# A nanobody against a LexA-type DNA-binding domain

The target is the LexA repressor DNA-binding domain-containing protein of Mycobacterium virus Wildcat: MSAKSSVDMLSEARHTDILVFIEKYWASNGFAPSVRDITKGVGLNSPATTKHHLDKLKALGRITFTPGIARSVRVTL

The starting nanobody, numbered sequentially along its chain: QVQLVESGGGLVQPGGSLRLSCVDSRSIFIGSIKNWYRQAPGKERELVAALYIVGVADYADSVKGRFTISRDNAKNTVYLQMRDLKPEDTAVYYCNLQPLGTGRTTPWGQGTQVTVSS

Structure prediction before any mutation:
């Protein structure tokens, strides 16, 4: 049995929402969403919170992006 | 060139089950959103289920809890497991792939007929 906490489970759900949003946005538009697009799309309060999640997802190998370059986020295959 | 091949349809009674398969050996399979659509006579084609690359699924409200989309990347196959089938599920079912960054889906195949009738 995993020792996951309630906080870990909420964080994973938030990360899943972000990954799905990135896929949907890219598939529909032909280009990646901005940090602001993701913030609105998943209902986060600020771009800073979104950036924190994106940094964690990159560290986990779930996405790539180029720091400082807008719309560079991609879901890892 | 190999195209999407849907299979697994048939005639079933209400409450029955079927599993549809869709095979596409093209290199774009893994990097695409996998979709199942259906089209009943006289109606527009509608999205039934989508399977995102990250493994999350979305479903039309009319099939939630009854249908499950899944994949086997090693076999380039996406499945639609249909349970508790109803007469309103009668349609031709189609799959397609949506590669990221194109804004387009793959051309339609011939589809597979599902008929739910007592």
């Amino acid at each position: 049995m995993s020792a996951k906490s309630s906080v870990d489970m909420l964080s994973e759900a938030r990360h899943t929402d972000i990954l799905v949003f990135i896929e949907k946005y890219w598939a529909s538009n032909g280009f990646a969403p901005s940090v602001r697009d993701i913030t609105k799309g998943v209902g986060l309060n600020s771009p800073a919170t979104t950036k924190h999640h994106l940094d964690k997802l990159k560290a986990l190998g779930r996405i790539t992006f180029t720091p400082g370059i807008a719309r560079s986020v991609r879901v890892t295959l | 060139q190999v195209q999407l091949v849907e299979s697994g349809g048939g005639l079933v009674q209400p409450g029955g089950s079927l599993r549809l398969s869709c095979v596409d050996s093209r290199s774009i399979f893994i990097g695409s959103i996998k979709n199942w659509y259906r089209q009943a006579p006289g109606k527009e084609r509608e999205l039934v289920a989508a399977l995102y690359i990250v493994g999350v699924a979305d479903y039309a409200d009319s099939v939630k809890g009854r249908f499950t989309i899944s994949r086997d990347n090693a076999k380039n196959t996406v499945y639609l497991q249909m349970r508790d089938l109803k007469p309103e599920d009668t349609a031709v079912y189609y799959c397609n792939l949506q590669p990221l960054g194109t804004g387009r889906t793959t051309p339609w195949g011939q589809g597979t007929q599902v008929t739910v009738s007592s």

The site centres on a target helix carrying Leu19, Val20, Glu23, Lys24, Trp26 and Ala27, with Arg74, Val75 and Leu77 in a neighbouring loop. The nanobody's CDR2 lies against the target's Leu19 to Lys24, and its CDR3 meets Trp26 and Ala27. All structures and outcomes here are computed, not measured. Each trial is compared with the reference, the best design so far, and every changed residue belongs to the nanobody.

## CDR2 along the helix

Trial 1 combines Tyr52 to Arg with Gly101 to Asp. The tyrosine packs on the target's Val20, Glu23 and Lys24, while the glycine grazes its Trp26 and Gly30. Predicted binding after these changes is reduced. No reliable pose emerges; losing a broad aromatic face against the helix could be costly, but either change may be responsible.

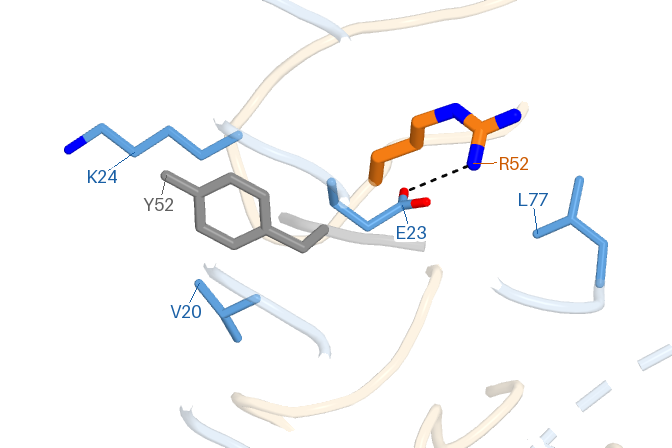
Tyr52 to Arg beside target Val20, Glu23, Lys24 and Leu77, with the old side chain gray, the new one orange and target residues blue. Throughout, dashed lines are the polar contacts of just the one model drawn; a bond that most other predictions lack is treated as absent in the text.

Trial 2 changes Ile53 to Arg. The isoleucine packs on target Glu23 and Leu77, and its backbone hydrogen-bonds to Glu23. The predicted advantage goes to the reference. The variant cannot be placed with confidence, suggesting that a long, charged side chain suits this spot poorly despite the nearby glutamate.

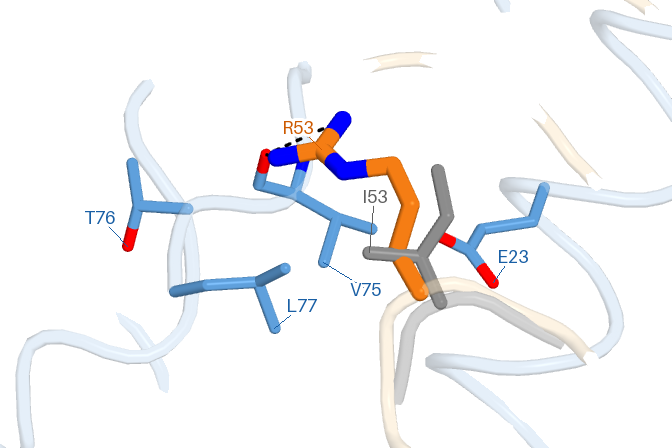
Ile53 to Arg beside target Glu23, Val75 and Leu77.

Trial 3 pairs Ile53 to Leu with Val54 to Ser. Like Ile53, the valine hydrogen-bonds to target Glu23 through its backbone, and it packs on Leu19 and Glu23. The pair is expected to weaken the complex. The pose is again uncertain. Serine gives up nonpolar surface and leucine moves the side-chain branch outward, and either might unsettle the loop.

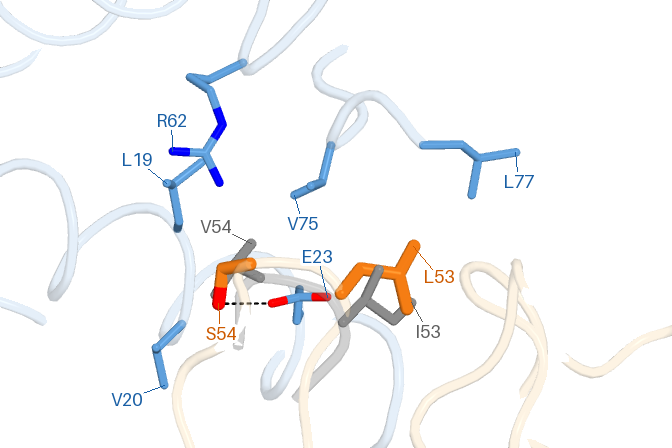
Ile53 to Leu and Val54 to Ser near target Leu19, Val20, Glu23 and Leu77.

## Between the helix and the Arg74 to Leu77 loop

Trial 4 makes Asp58 to Met and Leu100 to Tyr. The aspartate forms a salt bridge with target Lys24, and the leucine rests on Trp26 and Ala27. The predicted effect on binding is neutral. Met58 only brushes Lys24, while Tyr100 packs on Trp26 and Arg74. A loss and a gain may cancel, or neither may matter much.

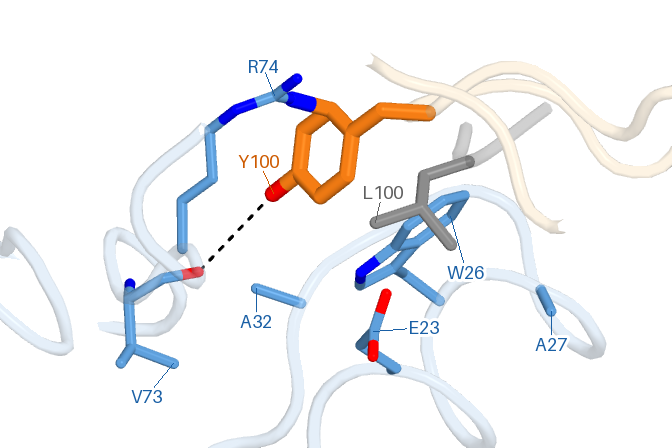
Leu100 to Tyr near target Trp26, Ala27 and Arg74.

Trial 5 tries Ile53 to Phe with Gly101 to Leu, replacing the side chain on target Glu23 and Leu77 and the glycine skimming Trp26 and Gly30. Modelled binding holds steady. Phe53 keeps the backbone hydrogen bond and packs on target Val75 and Leu77, Leu101 also reaches Leu77, and the nanobody's Leu100 leaves Trp26. Nonpolar contact seems to be redistributed without net benefit.

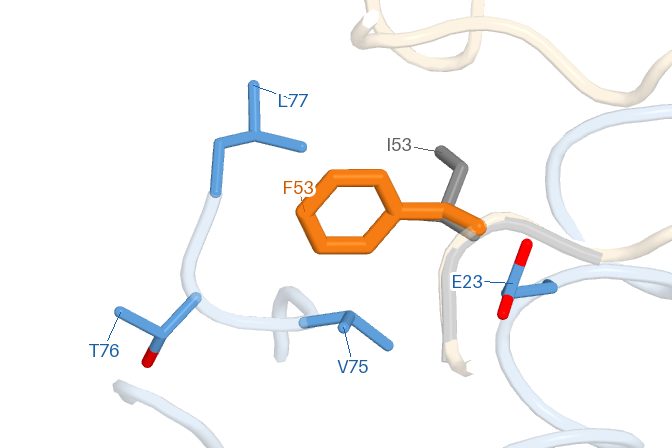
Ile53 to Phe beside target Glu23, Val75 and Leu77.

Trial 6 changes Gly101 to His alone, where the glycine has just that faint contact with target Trp26 and Gly30. The variant is predicted to bind better and becomes the reference. His101 packs on target Trp26, Arg74 and Val75 and hydrogen-bonds to the Val75 backbone, while the nanobody's Leu100 shifts from Trp26 to Val75. Histidine probably suits this spot because it offers both a flat ring and polar nitrogens.

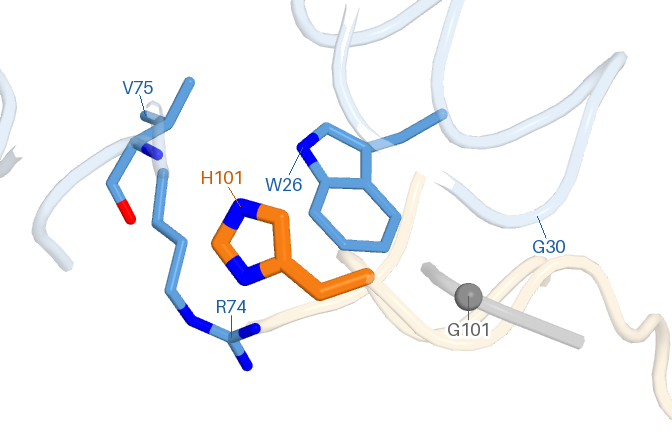
Gly101 to His among target Trp26, Gly30, Arg74 and Val75.

Trial 7 shortens Ile53 to Val, trimming the side chain that touches target Glu23 and Leu77. Predicted binding after the change is improved, and Val53 is carried forward. It keeps the packing and backbone hydrogen bond with Glu23 but gives up Leu77. The contacts alone do not explain the gain; perhaps a compact side chain lets the loop seat more easily.

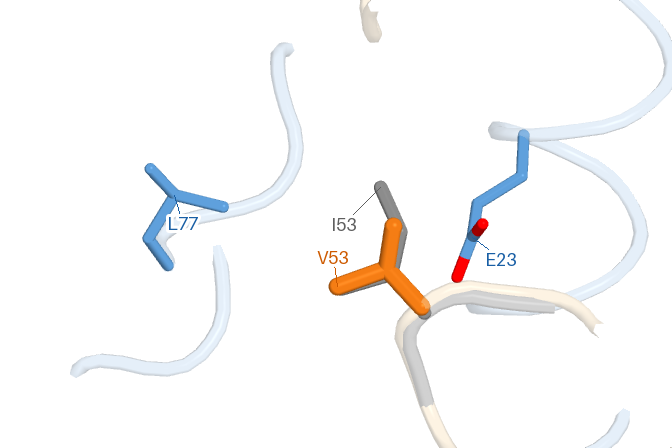
Ile53 to Val beside target Glu23 and Leu77.

## The CDRs around Glu23 and Trp26

Trial 8 changes Ile33 to Asn in CDR1, where the isoleucine packs on target Glu23 in the current reference. The reference has a large predicted advantage. Asn33 makes only glancing contact with Glu23 and Ala27, although the nanobody's Val54 picks up packing on Glu23. Isoleucine likely covers the nonpolar stem of the glutamate in a way that a polar amide cannot.

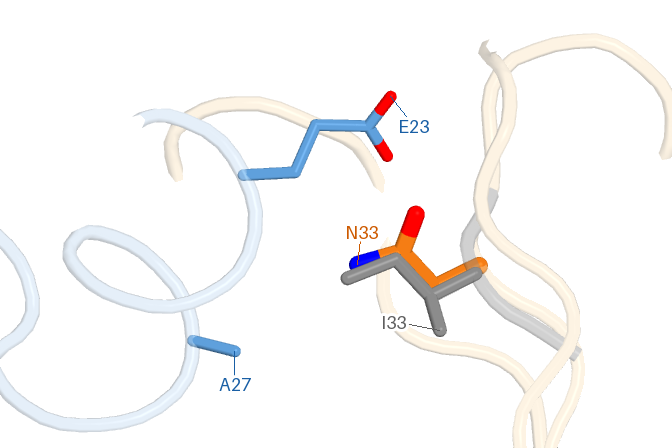
Ile33 to Asn near target Glu23 and Ala27.

Trial 9 combines Val54 to Ile with Gly103 to Trp. The valine packs on target Leu19 and hydrogen-bonds to Glu23 through its backbone; the glycine lightly touches Trp26, Ala27 and Gly30. These changes are expected to weaken the complex. Ile54 keeps valine's contacts and adds Val20, and Trp103 packs on Gly30. Added contact evidently need not mean a better fit, though which side chain is at fault is unresolved.

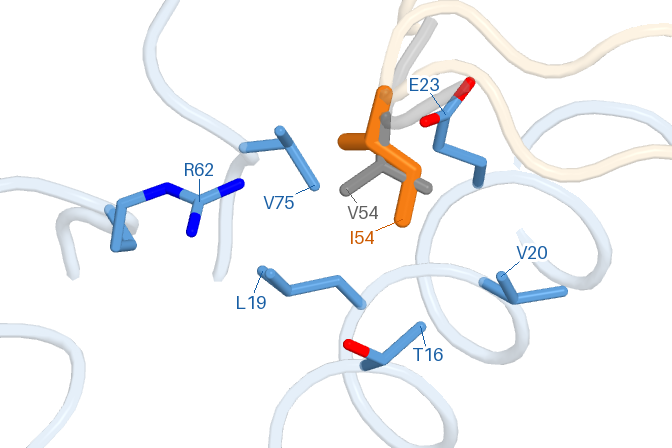
Val54 to Ile near target Leu19, Val20 and Glu23.

Trial 10 makes Gln98 to Met and His101 to Phe. In this reference the glutamine only grazes target Ala27, while the histidine contacts Trp26, Arg74 and Val75. The predicted effect is strongly negative. Met98 packs on Ala27 and the nanobody's Val54 gains Glu23. Phe101 retains Trp26 and Arg74 but loses Val75, hydrogen bond included. The missing ring nitrogens are a plausible cause, although Met98 may contribute.

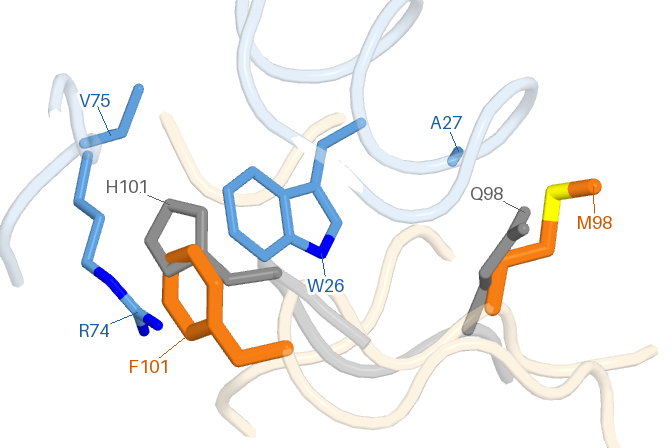
Gln98 to Met and His101 to Phe near target Trp26, Ala27, Arg74 and Val75.

Trial 11 changes Thr105 to Glu, at a CDR3 position with no lasting target contact. Modelled binding deteriorates. The glutamate has no lasting contact either, so any explanation is indirect, perhaps an altered loop shape or the added negative charge.

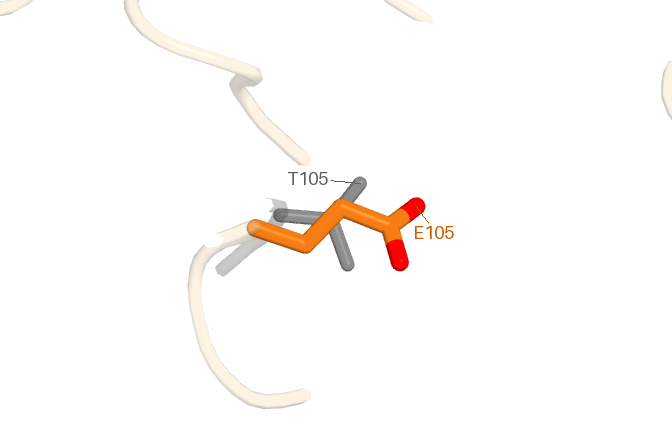
Thr105 to Glu, with no target residue close enough to be drawn.

Trial 12 changes His101 to Met alone, removing the ring that packs on target Trp26, Arg74 and Val75 and hydrogen-bonds to the Val75 backbone. The variant is predicted to bind far worse, and it has no dependable pose. A flexible chain with no good hydrogen-bonding group apparently cannot do the histidine's job.

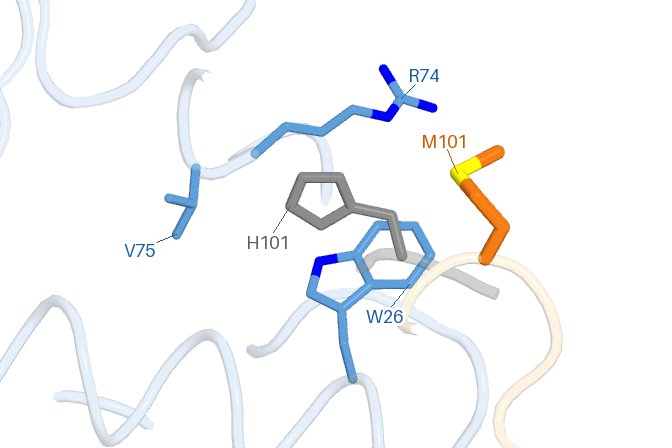
His101 to Met beside target Trp26, Arg74 and Val75.

## CDR3 at the end of the helix

Trial 13 pairs Thr102 to Ser with Gly103 to Thr. Both old residues skim target Trp26 and Gly30, and the glycine also Ala27. Predicted binding after the pair is improved, and both enter the reference. Ser102 stays in faint contact with Trp26 and Ala27, while Thr103 packs on Asn29. That new contact could help, as could a less flexible loop, but the credit cannot be divided between the changes.

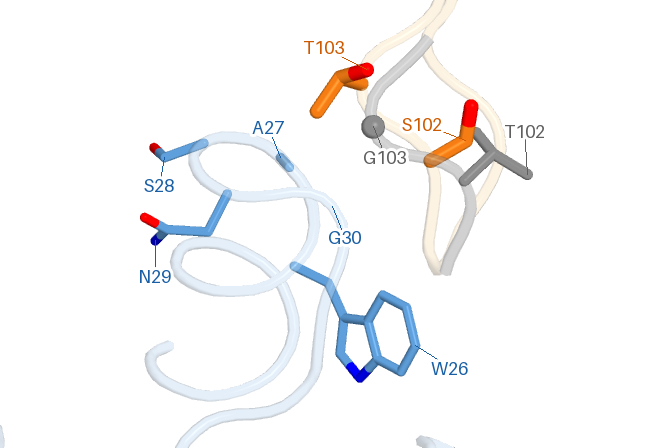
Thr102 to Ser and Gly103 to Thr near target Trp26, Ala27, Asn29 and Gly30.

Trial 14 changes Thr103 to Met, replacing the side chain on target Asn29. The prediction is a tie, so threonine stays. Methionine spreads across Ser28, Asn29 and Gly30, but extra reach over this polar, probably exposed edge seems to add little.

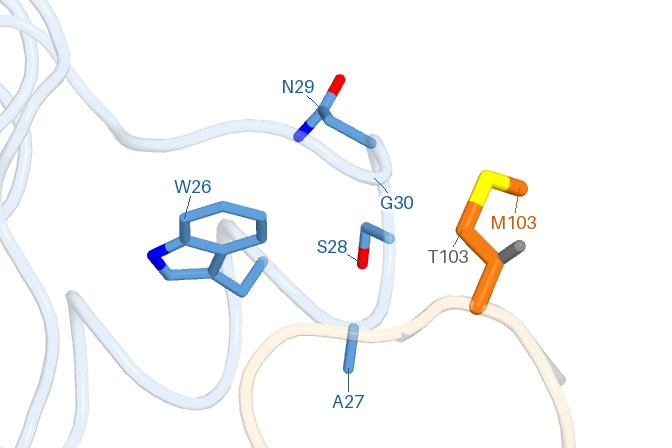
Thr103 to Met beside target Ser28, Asn29 and Gly30.

## Around Leu77 and Ala27

Trial 15 changes Gly31 to Leu in CDR1, where the glycine sits at the fringe of target Leu77. The change is expected to weaken the complex. Leu31 still only grazes Leu77, though the nanobody's Val53 now packs on it. The bulky side chain may disturb the loops without finding useful contact of its own.

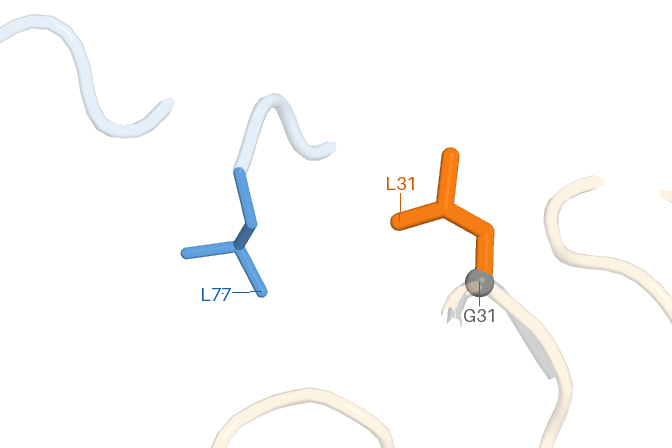
Gly31 to Leu near target Leu77.

Trial 16 makes Val53 to Ile and Gln98 to Asp. The valine packs on and hydrogen-bonds to target Glu23; in this reference the glutamine packs on Ala27 and hydrogen-bonds to its backbone. The predicted effect is strongly negative. Ile53 regains Leu77, while Asp98 scarcely reaches Ala27. Elsewhere in CDR3, Leu100 returns to target Trp26, His101 loses its Val75 packing and a hydrogen bond it has acquired to Arg74, and Thr103 leaves Asn29. Trial 7 already disfavors Ile53, and aspartate, shorter and unable to donate a side-chain hydrogen bond, probably adds to the loss.

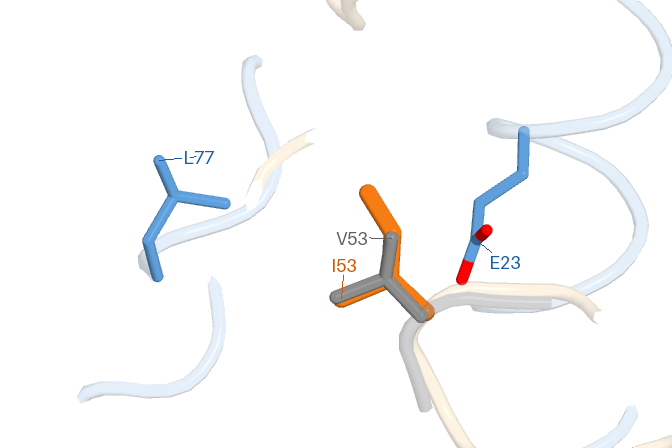
Val53 to Ile beside target Glu23 and Leu77.

Trial 17 changes Gly31 to Ala, again at the glycine just brushing target Leu77. Modelled binding holds steady, and the reference keeps glycine. Alanine does pack on Leu77, so there appears to be room for a methyl group but little reward for it.

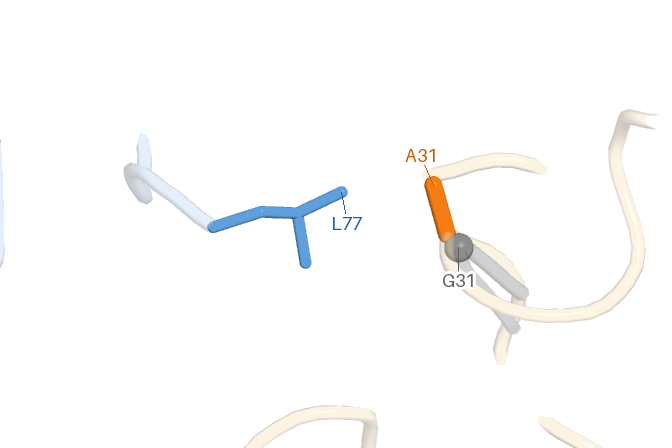
Gly31 to Ala near target Leu77.

## What the target wants from a binder

The best design comes from trial 13 and carries Ile53 to Val, Gly101 to His, Thr102 to Ser and Gly103 to Thr. It has a confidently modelled interface and is predicted to bind far better than the start.

Its sequence: QVQLVESGGGLVQPGGSLRLSCVDSRSIFIGSIKNWYRQAPGKERELVAALYVVGVADYADSVKGRFTISRDNAKNTVYLQMRDLKPEDTAVYYCNLQPLHSTRTTPWGQGTQVTVSS

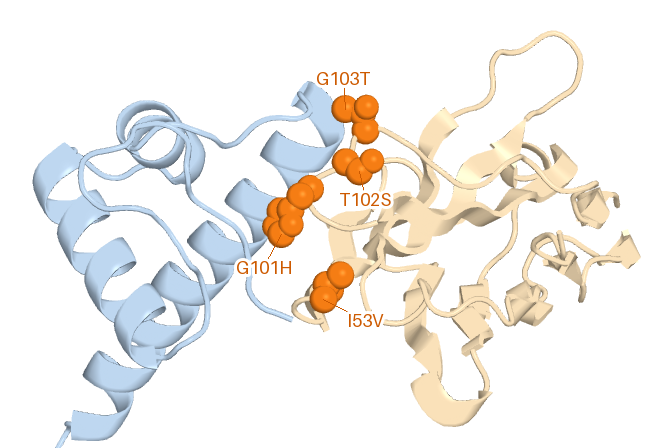
The final complex, with the target pale blue, the nanobody pale orange and the side chains that differ from the start as orange spheres.

Along the target helix, the predictions favor nonpolar packing around backbone hydrogen bonds from the nanobody's Val53 and Val54 to target Glu23, with a compact side chain at 53 and a hydrophobic one at 33. Tyr52 and Val56 cover target Val20, and Asp58 pairs with target Lys24, although none of these three is tested alone.

In CDR3, they favor a ring that can hydrogen-bond at 101: histidine packs on target Trp26, Arg74 and Val75 and bonds to Arg74 and the Val75 backbone. Gln98 reaches the target's Ala27 backbone, Leu100 ends up on its Glu23 and Leu77, and with serine at 102, either threonine or methionine at 103 serves against its Asn29.

The predictions argue against arginine at 53, asparagine at 33, methionine at 101, leucine at 31 and glutamate at 105. Extra contact alone, particularly with target Leu77, brings no dependable gain in predicted binding.